# Swaps in a nanobody against 4a-hydroxytetrahydrobiopterin dehydratase

The target is a bacterial 4a-hydroxytetrahydrobiopterin dehydratase.

Target sequence: MWKEEDNRLKRTFKFNDFQEAFAFMTRVAFLAESHNHHPNWSNVYNTVIIELTTHDTGNLITEKDRKLAAAIDAI

Starting nanobody, numbered sequentially along the chain: EVQLQASGGGFVQPGGSLRLSCAASGATSGIFESGWFRQAPGKEREFVSAIVDVLGTTHYYADSVKGRFTISRDNSKNTVYLQMNSLRAEDTATYYCAWERIGGGRPNETYWGQGTQVTVSS

Predicted structure:
């Protein structure tokens, strides 16, 4: 579930191993590029944390963030 | 499959307090994110609070509720709580609890409770 804090959408994903986490991140990268909207994210071994915000001015949650979040959920 | 029972809603005056409970039953083993969302009439459902135990325990609060609401979890009862203090009229909504299993492939399984009504009015 996407949490909202500090004007960011945040979601944590956990996988069986690093290979599955990296494959997921690769799929997210293709979605991000097709949406022309890119996450701030981190990965530690099998855990991926994704943060979405619109960086233009003030870092606010916009429809771009919500659309990308929905696309990531559909992977 | 996980089943969620939300309770604790009611009518309260501004400045008052309520404690919501969300008890989980069924296949509750594993790592879960647990949280609360709310929906007022004519509005989209919005995030309220969550507790996450993936890389240690982290608590999340929407900016509108920080300092007033506290989320907690009792693992022995498979129950998450939302202590709501200093309630305001704008907190009036149906509150939904959600549990999401973390790890173990896709899609992630999110389970929703039936909702409990919170009404804040004088």

All structures and outcomes here are computed predictions, and none comes from a binding measurement.

## Trial 1

The binder's Ala50, in CDR2, packs against target Lys3. What does Ala50→Lys do to the starting design, our first parent?

Prediction: The swap is expected to hurt badly, and no reliable binding pose emerges. A long, positive side chain probably crowds and repels the target's lysine.

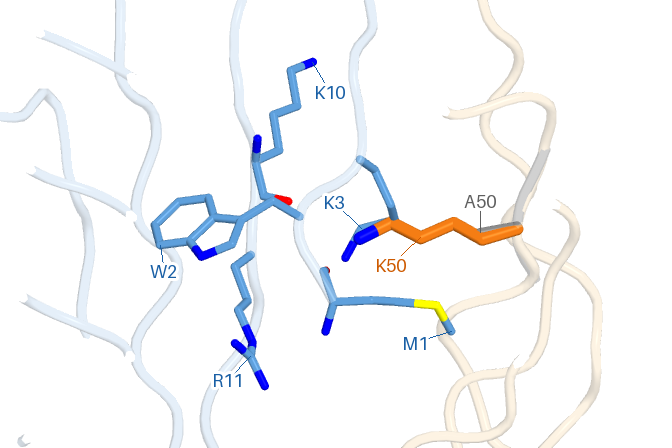
Ala50→Lys laid onto the parent's pose near target Met1, Trp2, Lys3, Lys10 and Arg11, with the old side chain gray, the new one orange and target residues blue. Dashes in these pictures mark polar contacts in a single prediction; only those that persist from model to model count as bonds in the text.

## Trial 2

Leu55 in the binder's CDR2 rests on target Thr47. How does Leu55→Arg fare?

Prediction: Binding is expected to stay about the same, and the parent is kept. Arginine finds no steady partner, and binder Ile31 and Val54 lose their packing, so the contacts do not explain the tolerance.

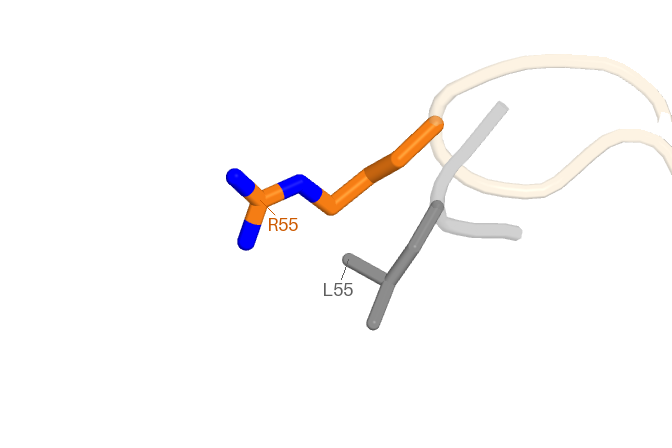
Leu55→Arg, with the parent laid onto the new pose and no target residue in range.

## Trial 3

In CDR3, the binder's Asn108 grazes target Arg11 and Phe13. What follows from Asn108→Gly?

Prediction: This is a predicted gain, and the variant becomes the parent. Glycine makes no steady contact, but binder Glu33 now packs on target Lys3, and binder Asp63 hydrogen-bonds to the backbone of target Asp6. Binder Val52 loses its packing on target Lys3, and binder Gly103 its backbone bond to target Lys14. Glycine's flexibility may let the loop settle differently.

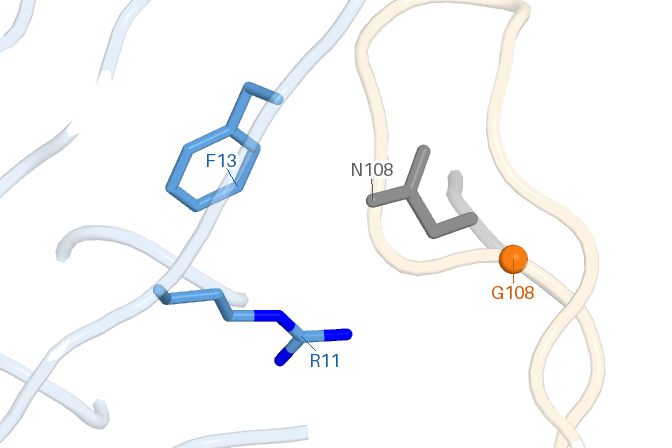
Asn108→Gly beside target Arg11 and Phe13.

## Trial 4

In this parent, Arg106 of CDR3 has no steady target contact. Does Arg106→Lys matter?

Prediction: The swap is predicted to be tolerated, with no real gain, and is not kept. Lysine packs on target Ile75 and hydrogen-bonds to its backbone. It preserves arginine's charge and flexibility, which may be why so little changes.

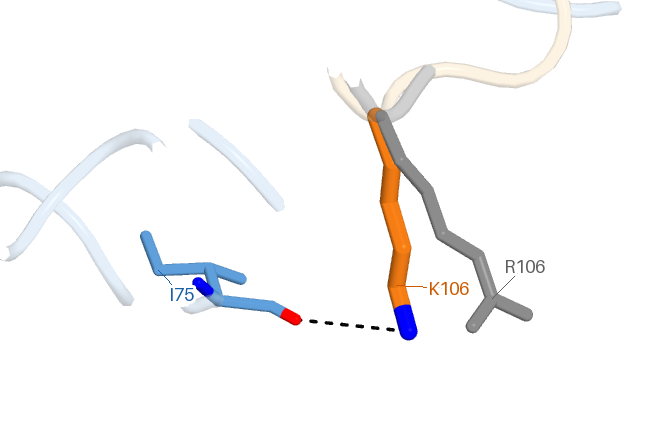
Arg106→Lys beside target Ile75.

## Trial 5

The binder's Leu55 now lies against target Val44 and Thr47. What about Leu55→Lys?

Prediction: The swap is predicted to weaken binding and is dropped. Lysine holds neither contact, plausibly because its charge suits this small patch less well than leucine does. Arginine was tolerated in the earlier parent, however, so charge alone is not the explanation.

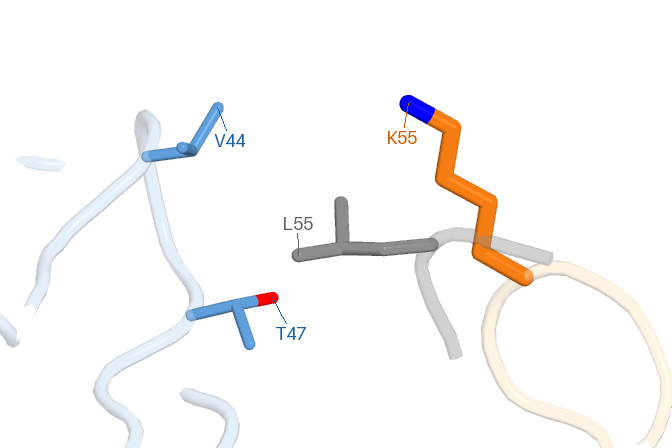
Leu55→Lys beside target Val44 and Thr47.

## Trial 6

Gly105, in the binder's CDR3, shares a backbone hydrogen bond with target Lys14. What is the effect of Gly105→Pro?

Prediction: No clear change in binding is expected, so the parent stays. Proline, which has no backbone NH to donate, makes no steady contact. The lost bond appears dispensable.

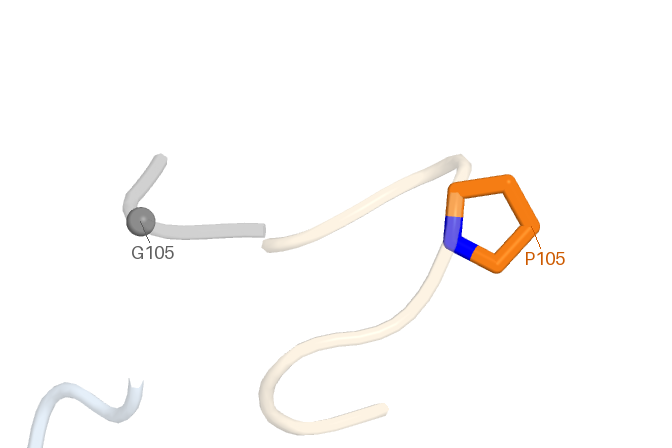
Gly105→Pro, with the parent laid onto the new pose and no target residue in range.

## Trial 7

The binder's His59, in CDR2, only brushes target Glu5. How does His59→Asn compare?

Prediction: The swap is predicted to be neutral and is left behind. Asparagine brushes Glu5 just as lightly, suggesting that this position adds little to the interface.

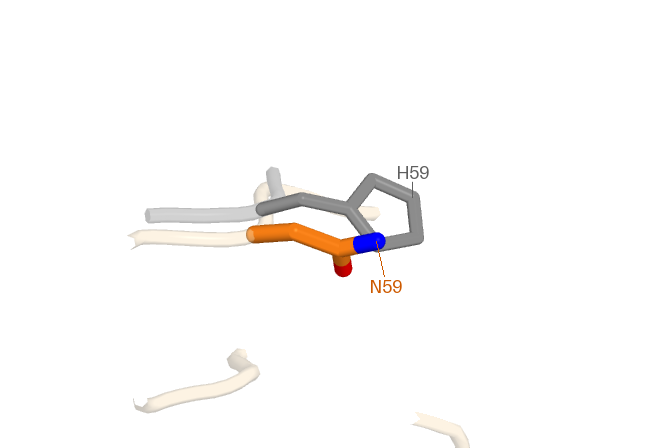
His59→Asn, with no target residue close enough to show.

## Trial 8

Binder Gly105 still has its backbone bond to target Lys14. What happens with Gly105→Ile?

Prediction: Expected binding is much the same, and glycine is retained. Like proline, isoleucine has no lasting target contact. In this parent, the position seems to accept bulk without making use of it.

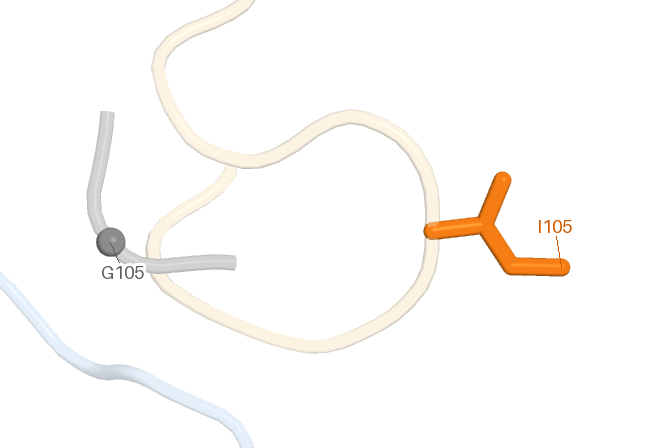
Gly105→Ile, with the parent laid onto the new pose and no target residue in range.

## Trial 9

Binder His59 sits at the fringe of target Glu5. What does His59→Phe bring?

Prediction: There is neither a predicted gain nor a loss, and the parent stands. Phenylalanine also just skims Glu5. Polar and nonpolar side chains behave alike here, probably because they hardly reach the target.

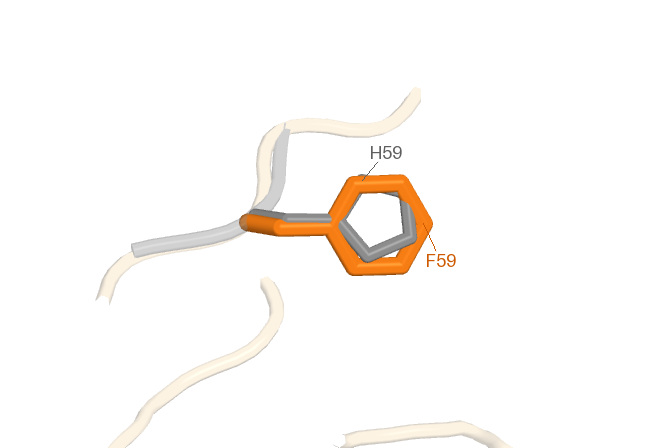
His59→Phe, with no target residue close enough to show.

## Trial 10

Ser34 in the binder's CDR1 makes glancing contact with target Met1. What comes of Ser34→Thr?

Prediction: The swap is predicted to strengthen binding greatly, and the new parent carries Asn108→Gly/Ser34→Thr. Threonine itself still only grazes Met1. Nearby, binder Phe32 gains packing on target Thr12 and Lys14, and binder Val52 on Thr12. Binder Glu33 and Leu55 give up their packing on target Lys3 and Thr47, respectively. Threonine's branched side chain favors extended backbone and may help position Phe32 against the target's strand.

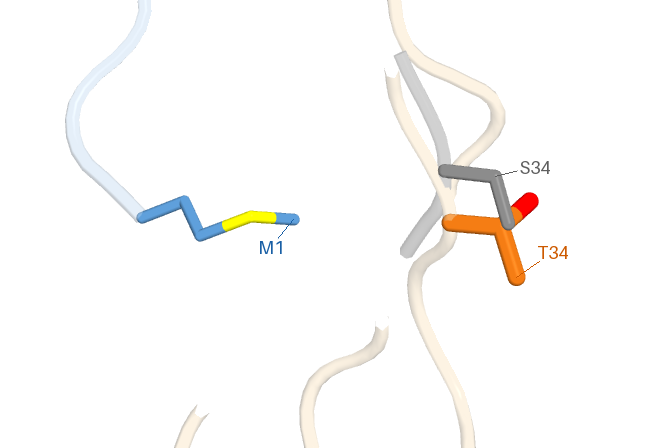
Ser34→Thr beside target Met1.

## Trial 11

The binder's Gly104, in CDR3, lightly touches target Asn16 and Glu20. Where does Gly104→Glu lead?

Prediction: A large predicted loss leaves the parent in place. Glutamate finds no steady partner, binder Phe32 comes off target Thr12 and Lys14, and binder Ile102 leaves target Phe15. New packing by binder Ile31, Leu55 and Glu100 does not compensate. The loop may need glycine's small size or flexibility, and repulsion from target Glu20 could add to the cost.

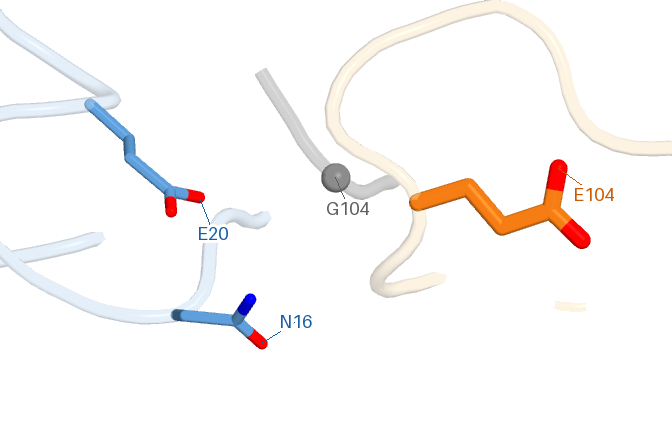
Gly104→Glu beside target Asn16 and Glu20.

## Trial 12

Phe32 of the binder's CDR1 packs on target Thr12 and Lys14. What is the result of Phe32→Gln?

Prediction: The swap is predicted to be very damaging and is discarded. Glutamine keeps neither contact, and although binder Ile31 moves onto Lys14, binder Val52, Leu55 and Ala98 all lose packing. An aromatic ring probably covers threonine's methyl group and lysine's hydrocarbon stem better than a polar amide can.

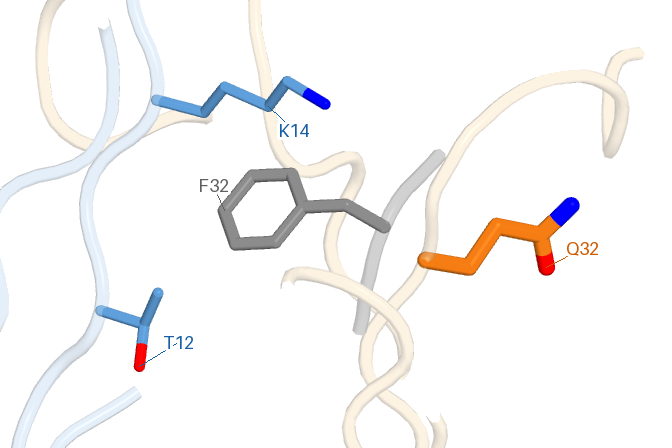
Phe32→Gln beside target Thr12 and Lys14.

## Trial 13

In this parent, binder Leu55 packs on target Val44. How does Leu55→Phe turn out?

Prediction: Binding is expected to weaken sharply, so leucine stays. Phenylalanine reaches both Val44 and Thr47 of the target, but binder Phe32 loses its packing, as does binder Ala98 on target Met1. The rigid ring may shift the binder, trading valuable contacts for a local one.

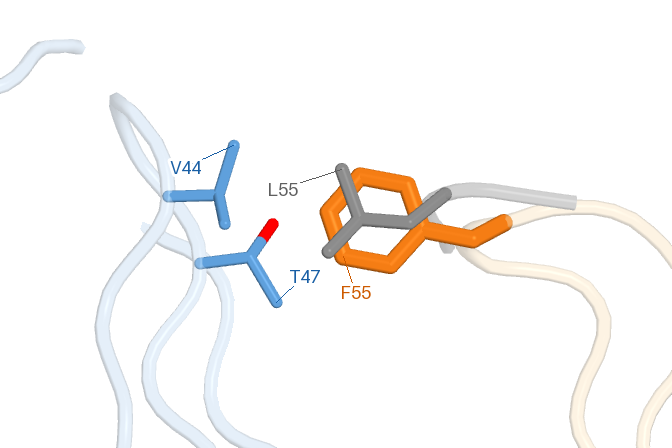
Leu55→Phe beside target Val44 and Thr47.

## Trial 14

Binder Arg106 now skims target Phe15 and Ile75. What does Arg106→Tyr do?

Prediction: It is expected to hurt considerably and is not carried forward. Tyrosine packs on target Phe24 and hydrogen-bonds to the backbones of target Ile72 and Asp73. Yet binder Phe32 and Ala98 again lose their packing. Unlike the flexible lysine tolerated earlier, the ring may fit only by pulling the binder out of position.

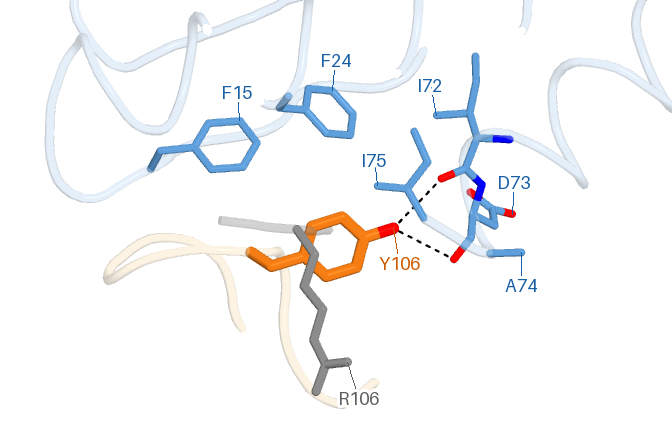
Arg106→Tyr among target Phe15, Phe24, Ile72, Asp73, Ala74 and Ile75.

## Trial 15

Binder Gly104 remains at the edge of target Asn16 and Glu20. What follows from Gly104→Tyr?

Prediction: The predicted loss is large, and the parent is unchanged. Tyrosine merely brushes target Lys14 and Asn16, while binder Ala98 leaves target Met1. These modest changes hardly explain the size of the loss. Since charged and aromatic replacements both do poorly, the loop probably depends on glycine itself.

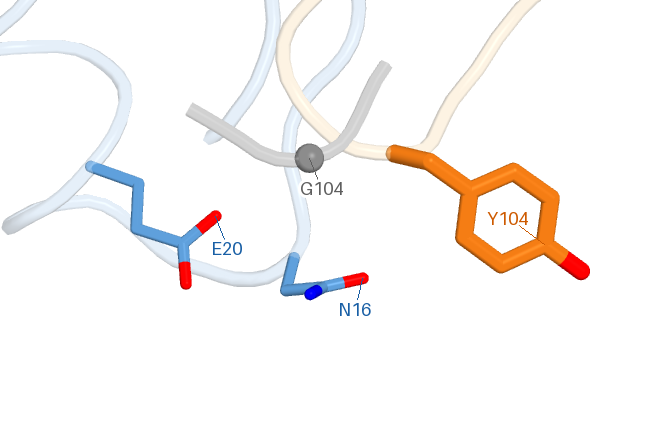
Gly104→Tyr beside target Asn16 and Glu20.

## Trial 16

Asp53, in the binder's CDR2, makes faint contact with target Lys14. What is the effect of Asp53→Arg?

Prediction: The swap is predicted to weaken binding severely and is set aside. Arginine has no steady contact, binder Phe32 and Val52 leave target Thr12, and binder Ile31 replaces Phe32 on target Lys14. Reversing the charge near that lysine may unsettle the whole patch.

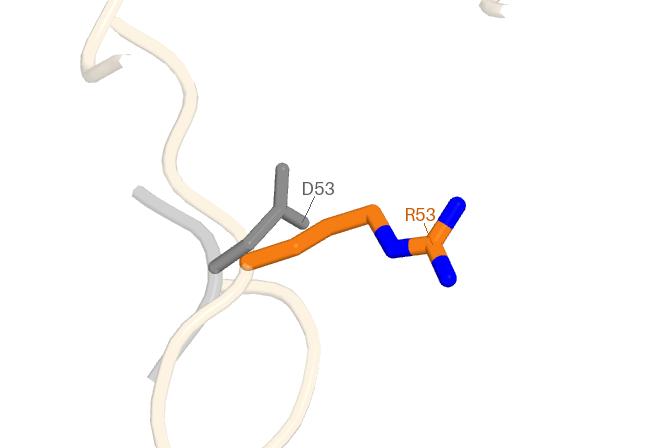
Asp53→Arg, with no target residue close enough to show.

## Trial 17

The binder's Glu33, in CDR1, packs on target Met1 and forms a salt bridge with target Lys3. How does Glu33→Arg fare?

Prediction: The swap is predicted to be highly damaging, so glutamate stays. No dependable pose is found, most likely because attraction to Lys3 turns into repulsion.

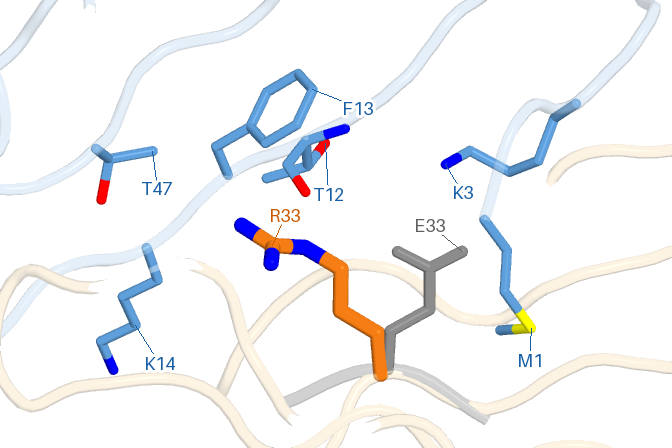
Glu33→Arg laid onto the parent's pose near target Met1, Lys3, Thr12, Phe13, Lys14 and Thr47.

## The best design

The best design carries Ser34→Thr/Asn108→Gly. It is predicted to bind far better than the starting nanobody, with a confidently modelled interface.

Final sequence: EVQLQASGGGFVQPGGSLRLSCAASGATSGIFETGWFRQAPGKEREFVSAIVDVLGTTHYYADSVKGRFTISRDNSKNTVYLQMNSLRAEDTATYYCAWERIGGGRPGETYWGQGTQVTVSS

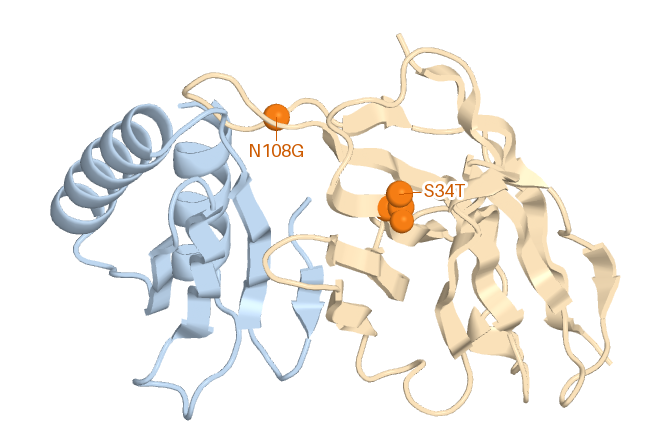
The final complex, with the target pale blue, the binder pale orange and the side chains that differ from the start as orange spheres.

## What this target wants from a binder

The predictions favor nonpolar cover for target Thr12 and Lys14, supplied by the binder's aromatic Phe32 with Val52, Val54 and Ile102. Phe32's packing disappears in several of the largest predicted losses. Around target Lys3, they favor an acid at binder position 33 and a small residue at 50.

The modelled interface also includes positions that were never swapped. Binder Phe37, Ala98 and Thr110 pack on target Met1, and binder Phe47 and Tyr60 on target Lys3. Binder Pro107 sits against target Phe13, Phe24 and Ile75. Salt bridges join binder Glu100 to target Arg11, and binder Lys66 to target Glu5 and Asp6.

In the binder's loops, the predictions favor Thr34 and Gly108, which seem to act indirectly, and keeping Asp53, Leu55 and Gly104. Positions 59 and 105 were permissive in the parent tested. The predictions argue against positive charge at binder positions 33, 50 and 53, bulk at 104, and aromatic rings at 55 or 106, where new local contacts came with losses elsewhere.